# Side-chain swaps in a minibinder against a YbaB/EbfC family protein

The target was a YbaB/EbfC DNA-binding family protein from Micromonosporaceae.

Target sequence: MAEFPMGEFGASTEQFVASWTAGISEHAAKTQALSDRVASMSATADGAQGAVRVTVASTGAMTDLRLDDRVLHWRADEIAATVLAVMRQAQGRLAAQVAEVAAETVGADSETARAVVGSYATRFPEVPEQDDPGYGGWGGRGR

Starting binder sequence: SEFLEIVKAGVEADMRKQYEFAKKGLSGLSEERRERILSADRAVMKKQMIEVFGFTEEEAERFIKSLE

The two are predicted to dock like this:
Amino acid sequence: MAEFPMGEFGASTEQFVASWTAGISEHAAKTQALSDRVASMSATADGAQGAVRVTVASTGAMTDLRLDDRVLHWRADEIAATVLAVMRQAQGRLAAQVAEVAAETVGADSETARAVVGSYATRFPEVPEQDDPGYGGWGGRGR
Amino acid sequence: SEFLEIVKAGVEADMRKQYEFAKKGLSGLSEERRERILSADRAVMKKQMIEVFGFTEEEAERFIKSLE
Repeated sequence: MAEFPMGEFGASTEQFVASWTAGISEHAAKTQALSDRVASMSATADGAQGAVRVTVASTGAMTDLRLDDRVLHWRADEIAATVLAVMRQAQGRLAAQVAEVAAETVGADSETARAVVGSYATRFPEVPEQDDPGYGGWGGRGR
Repeated sequence: SEFLEIVKAGVEADMRKQYEFAKKGLSGLSEERRERILSADRAVMKKQMIEVFGFTEEEAERFIKSLE
């Protein structure tokens, strides 16, 4: 919220309106910048010491899945679980990037930032990061 | 798209906040002078909603009327 002293009404009132109108235009430009940056975002995460890599688009949709040949020695359920875990990590990184860009563009206190950041946080909750042994115990057995 | 609708809702909320703040900042003026200034603000807001954020004329006019 902008704070603007209301002193005299003549020239200072006209200046207040012009400066406030300019602020509306500036906020619109920052909001456009947020939209453009989010629309072009992607996020990538790796799991199982690089044996699994997932990339998600700004929608959260998986757009790339890379598997190292090491995974051919795993059980199928281990591969599936690892891919899903890595995808959730990538989605969490996406949400974090959105929050950072919103703060840099429209500002963390804007209602636009709260709406966008809240939507991403609800859809892609942060998954607590675990050192590789939690997942590595499944896929890291010297395969 | 769903993302665009979320952004548009945020834009409306920010514009409403800024408009209400401006109304309070102008409360010391006559009603006629205050309305002249706020009418100009609404015109700028409507133009930006359409040209920058892709609101339709009907959506923008509905929002602007909600401020009045």

Every structure and every verdict on binding here came from computation, not measurement.

## Histidine in place of Gly10

With histidine in place of the binder's Gly10, predicted engagement with the target faded. Gly10, in the first helix, had made a backbone hydrogen bond to target Thr112, whereas this candidate could not be placed reliably. So close an approach probably left no room for a ring.

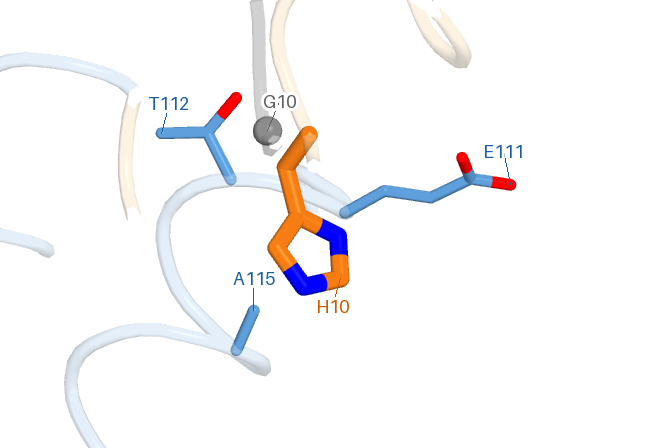
Histidine in place of Gly10 near target Glu111, Thr112 and Ala115, with the old residue gray, the new one orange and the target's residues blue. Here and below, any dashes link polar atoms that lie close in one sampled model; some don't hold up in repeat predictions, and the text doesn't count them.

## Glutamate in place of Ala9

Carrying glutamate in place of Ala9, the binder was predicted to match the starting design, so alanine stayed. Neither residue kept up any contact with the target from this first-helix position, which presumably explained why the charge was tolerated.

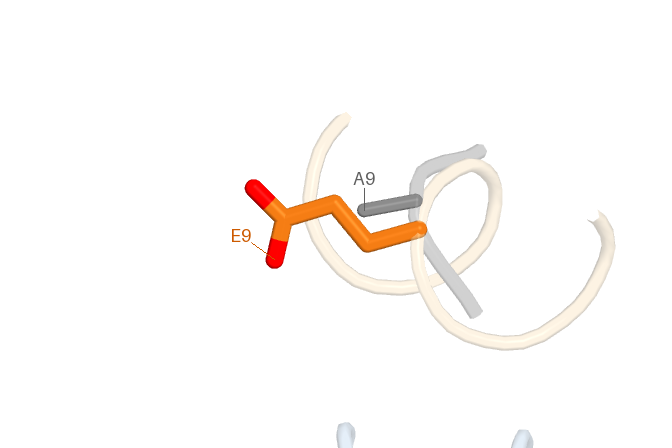
Glutamate in place of Ala9, with no target residue near enough to draw.

## Lysine in place of Arg33

For lysine in place of Arg33, the computed binding outlook was neutral, and the swap was not kept. The arginine, in the second helix, had only grazed target Gly10 and Thr13, so little was lost when lysine found no lasting partner.

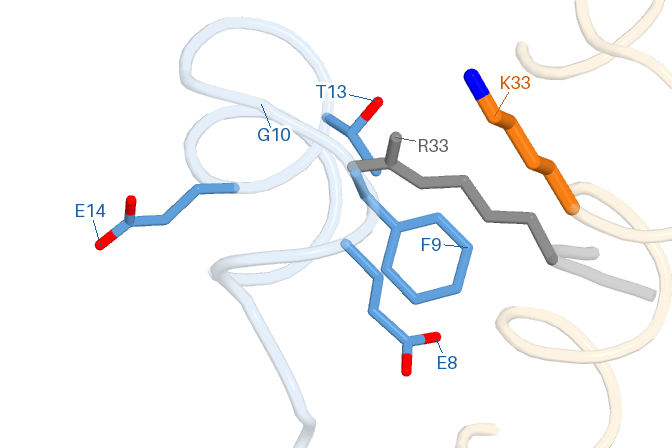
Lysine in place of Arg33, near target Phe9, Gly10 and Thr13.

## Arginine in place of Ala40

Arginine in place of Ala40 had a favorable effect on predicted binding and was carried forward. Alanine had made no consistent contact, while arginine reached from the second helix to hydrogen-bond with target Thr21. A backbone hydrogen bond also appeared between binder Gln18 and target Trp20, though neither bond was necessarily the cause of the gain.

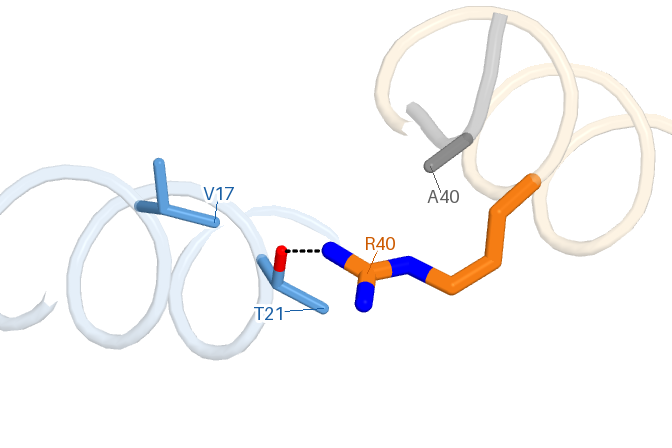
Arginine in place of Ala40, beside target Val17 and Thr21.

## Phenylalanine in place of Leu38

With phenylalanine in place of Leu38, modelled engagement intensified, and this candidate became the best design so far. Neither residue at this second-helix position held a steady target contact, but binder Tyr19 now met target Trp20, and binder Leu26 met target Val17. The ring may have acted indirectly, by adjusting how the binder's helices sat together.

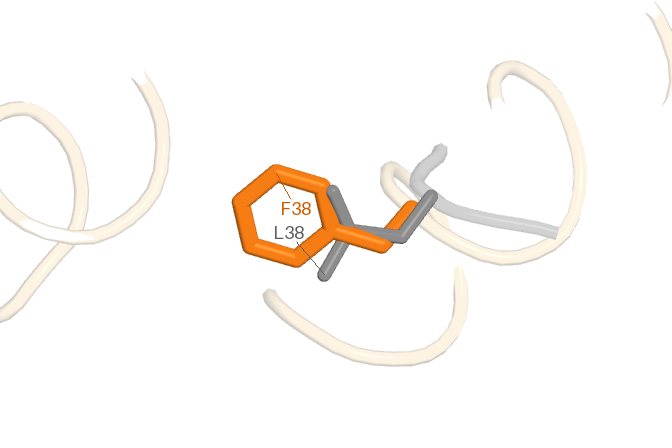
Phenylalanine in place of Leu38, with no target residue close enough to show.

## Phenylalanine in place of Gln48

Given phenylalanine in place of Gln48, the binder formed a weaker predicted interaction than the best design so far. The second helix traded a hydrogen bond to target Ser25 for ring contacts with target Ile24, Ser25 and Ala28. A rigid, bulky ring probably suited this partly polar spot less well than a flexible amide.

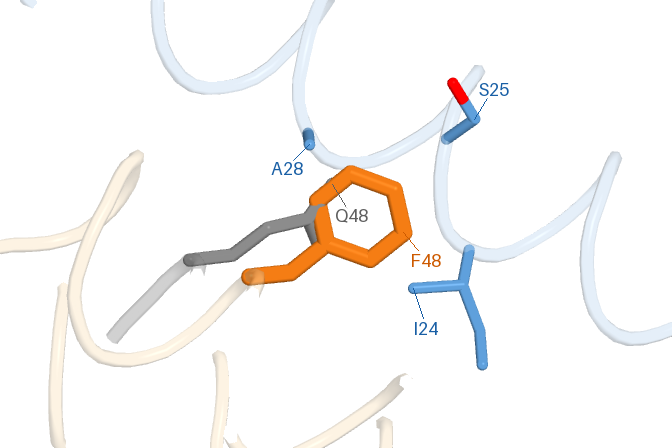
Phenylalanine in place of Gln48, with target Ile24, Ser25 and Ala28.

## Serine in place of Asp14

The computed outlook for serine in place of Asp14 was strongly negative. From the first helix, aspartate had hydrogen-bonded to target His27 and Thr112 and to the backbone of target Glu111 and Thr112. With serine, no trustworthy binding arrangement emerged. A carboxylate suits the exposed amides at the start of a target helix, and a short hydroxyl probably could not stand in for it.

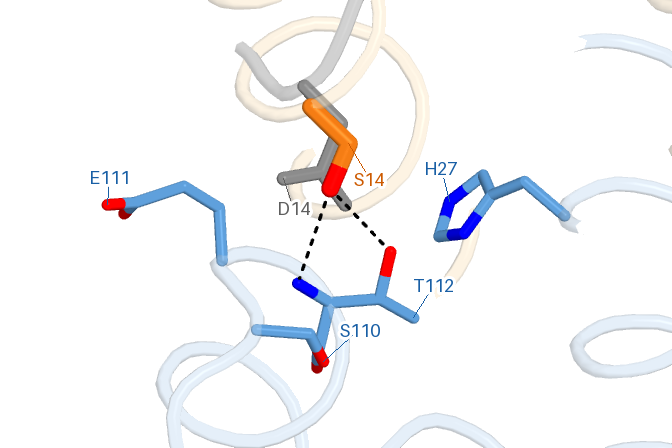
Serine in place of Asp14, among target His27, Ser110, Glu111 and Thr112.

## Leucine in place of Val44

The predicted effect of leucine in place of Val44 was favorable, and the swap was kept. Valine had only brushed target Ile24, whereas leucine rested against it. The extra reach apparently let the second helix close a small hydrophobic gap.

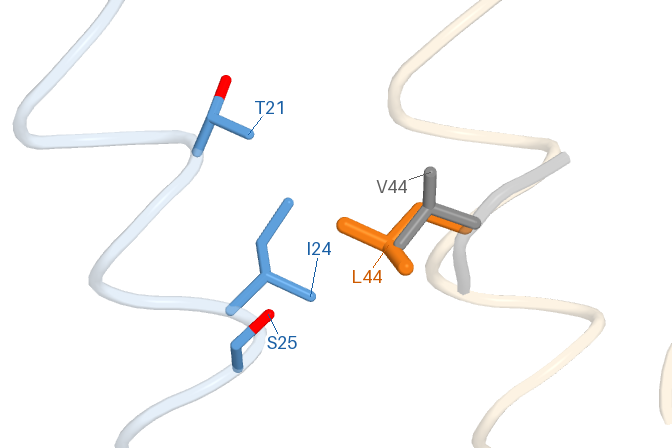
Leucine in place of Val44, facing target Thr21, Ile24 and Ser25.

## Serine in place of Phe3

With serine in place of Phe3, engagement was expected to weaken. The ring, early in the first helix, had nestled among target Ser35, Val38, Val116 and Tyr120; serine merely skimmed target Ser35 and Ala39. Binder Ile6 and Val7 picked up contacts, but these seemingly could not replace the ring's hydrophobic bulk.

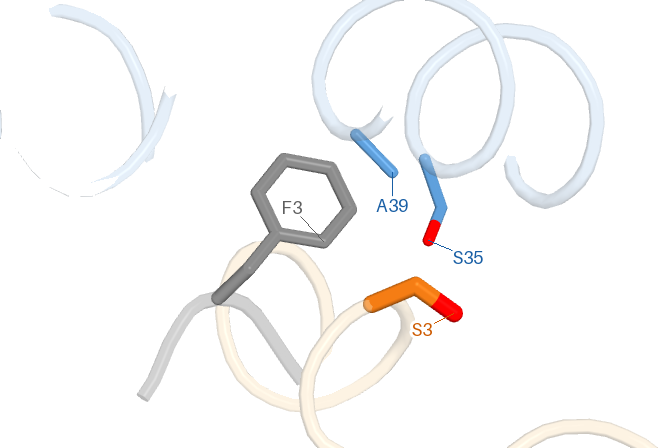
Serine in place of Phe3 near target Ser35 and Ala39, with the old binder laid onto the new pose.

## Histidine in place of Leu26

Carrying histidine in place of Leu26, the binder made a far weaker modelled interaction than the best design so far. Histidine retained this first-helix position's contacts with target Phe16 and Val17 and added target Trp20. However, binder Tyr19 lost its hold on that tryptophan, and binder Phe21 came away from target Phe16. Burying a polar ring in this greasy patch was probably costly and unsettled its neighbors.

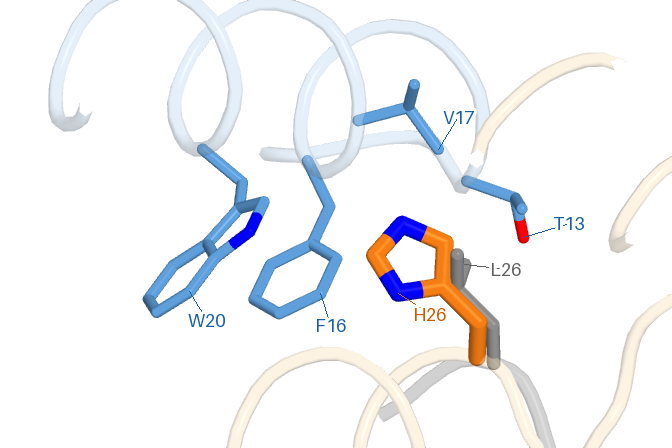
Histidine in place of Leu26, with target Thr13, Phe16, Val17 and Trp20.

## Tryptophan in place of Ile37

For tryptophan in place of Ile37, the predicted outlook was negative. Both residues leaned from the second helix onto target Val17, but with tryptophan present, binder Leu26 lost its contact with that valine. The large indole may have crowded the shared patch.

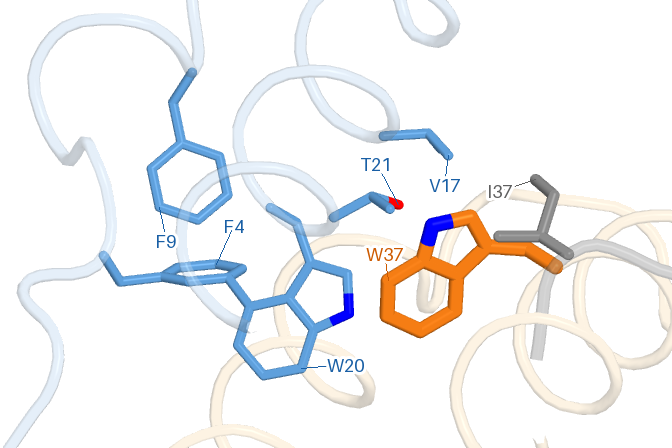
Tryptophan in place of Ile37, near target Val17, Trp20 and Thr21.

## Valine in place of Phe53

Valine in place of Phe53 had a strongly favorable effect on computed binding and was carried forward. It touched the same target residues, Ala28 and Thr31, from the second helix. Nearby, binder Val11 gained contact with target Thr31 and binder Val52 with target Ala28, while binder Gln48 exchanged its hydrogen bond to target Ser25 for simple packing. The smaller side chain plausibly let both helices settle more snugly.

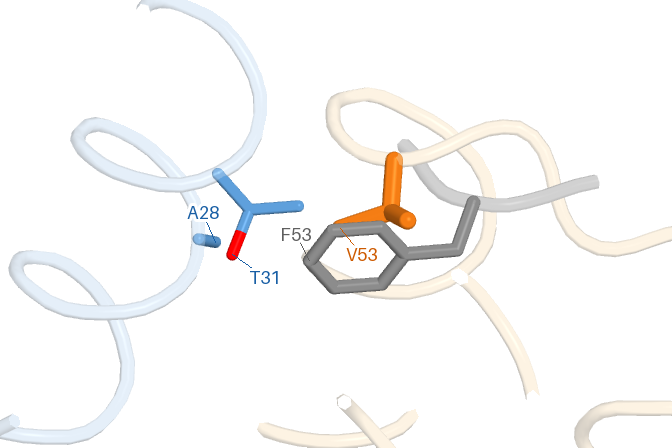
Valine in place of Phe53, against target Ala28 and Thr31.

## Alanine in place of Asp14

With alanine in place of Asp14, predicted engagement fell. Alanine still touched target His27, but all of aspartate's hydrogen bonds were gone, and binder Lys17 no longer lay against target Glu111. As with serine, the missing carboxylate was the likely cause.

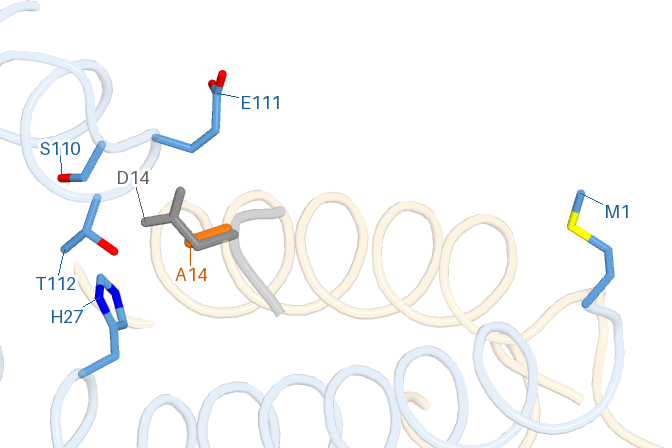
Alanine in place of Asp14, with target His27, Ser110, Glu111 and Thr112.

## Tryptophan in place of Phe21

Bearing tryptophan in place of Phe21, the binder roughly matched the best design so far in predicted strength, and phenylalanine stayed. The original ring, on the first helix, had rested on target Phe16; tryptophan only grazed that residue and target Pro5. This contact seemed to matter little.

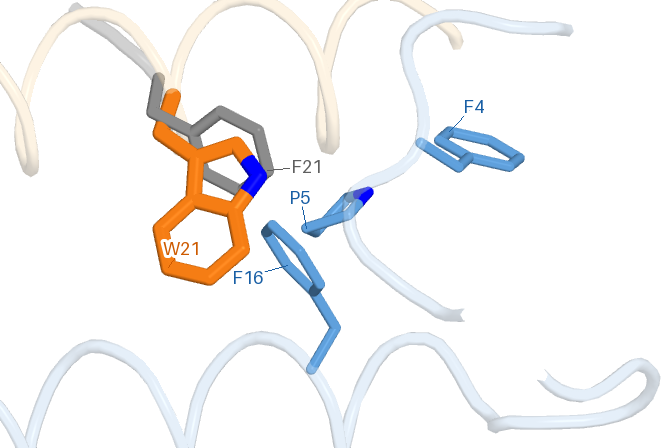
Tryptophan in place of Phe21, near target Phe4, Pro5 and Phe16.

## Methionine in place of Phe21

The modelled outlook for methionine in place of Phe21 was neutral, and the candidate was set aside. Contact with target Phe16 again became glancing, which suggested that this position did not need an aromatic ring.

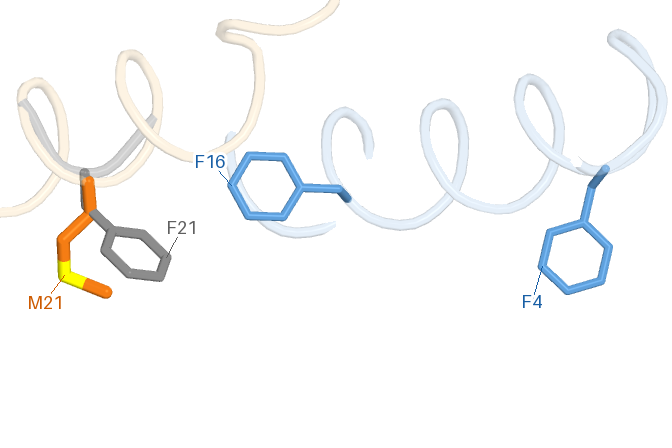
Methionine in place of Phe21, near target Phe4 and Phe16.

## Asparagine in place of Arg40

Asparagine in place of Arg40 had a neutral effect on predicted binding, so arginine remained. The hydrogen bond to target Thr21 disappeared, and no stable contact replaced it. That bond thus looked dispensable, and direct contacts did not explain the earlier gain over alanine.

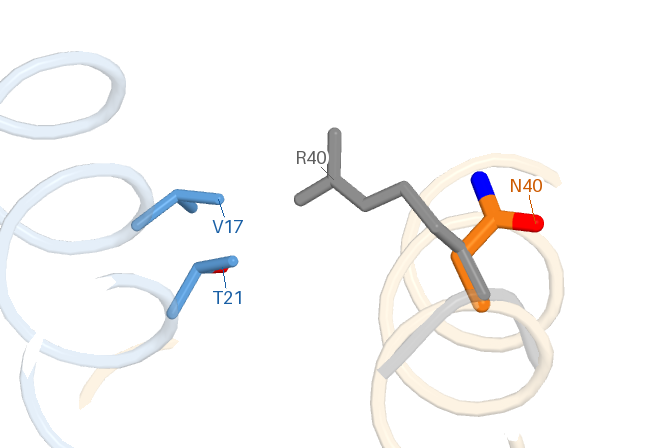
Asparagine in place of Arg40, beside target Val17 and Thr21.

## Alanine in place of Val7

With alanine in place of Val7, computed engagement declined. Valine, in the first helix, had lightly touched target Thr31, Ser35, Thr112 and Val116, and alanine reached only the last two. Despite new contacts from binder Phe3 and Val52, the swap probably left a gap between the target's helices underfilled.

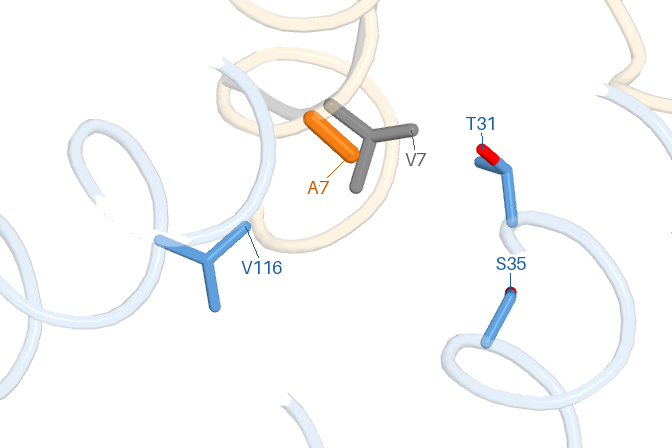
Alanine in place of Val7, with target Thr31, Ser35 and Val116.

## The final design and what the target wants

The best design overall combined Phe38, Arg40, Leu44 and Val53. Its interface was modelled with confidence, and its predicted binding was far better than that of the start.

Final binder sequence: SEFLEIVKAGVEADMRKQYEFAKKGLSGLSEERRERIFSRDRALMKKQMIEVVGFTEEEAERFIKSLE

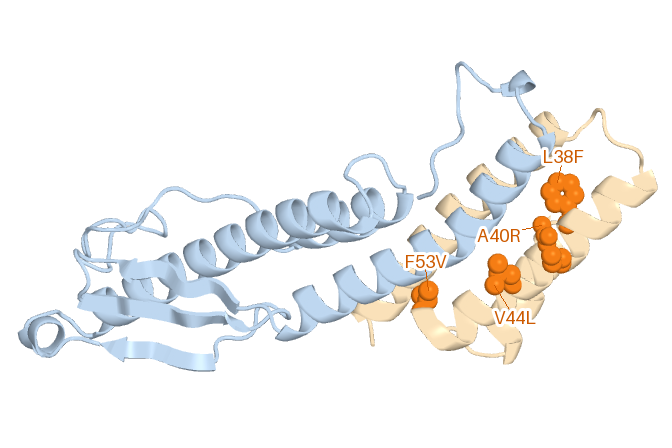
The whole final complex, with the target pale blue, the binder pale orange and the side chains that differ from the start as orange spheres.

On the binder's first helix, the predictions favored aspartate at 14 for hydrogen bonds to target His27, Glu111 and Thr112, with glycine at 10 where the backbone came close. They also favored hydrophobic side chains on either side: phenylalanine at 3 against target Val38, Val116 and Tyr120, valine at 7, and leucine at 26 against target Phe16 and Val17.

On the second helix, they favored aliphatic residues sized to the surface: isoleucine at 37 for target Val17, leucine at 44 for target Ile24, and especially valine at 53 for target Ala28 and Thr31. Phenylalanine was preferred at 38, where it touched target Trp20 in the final model, and either arginine or asparagine served at 40. Binder positions 9, 21 and 33 tolerated the swaps tried.

The predictions argued against removing the binder's carboxylate at 14, shrinking 3 or 7, putting histidine at 10 or 26, and placing large aromatic rings at 37, 48 or 53.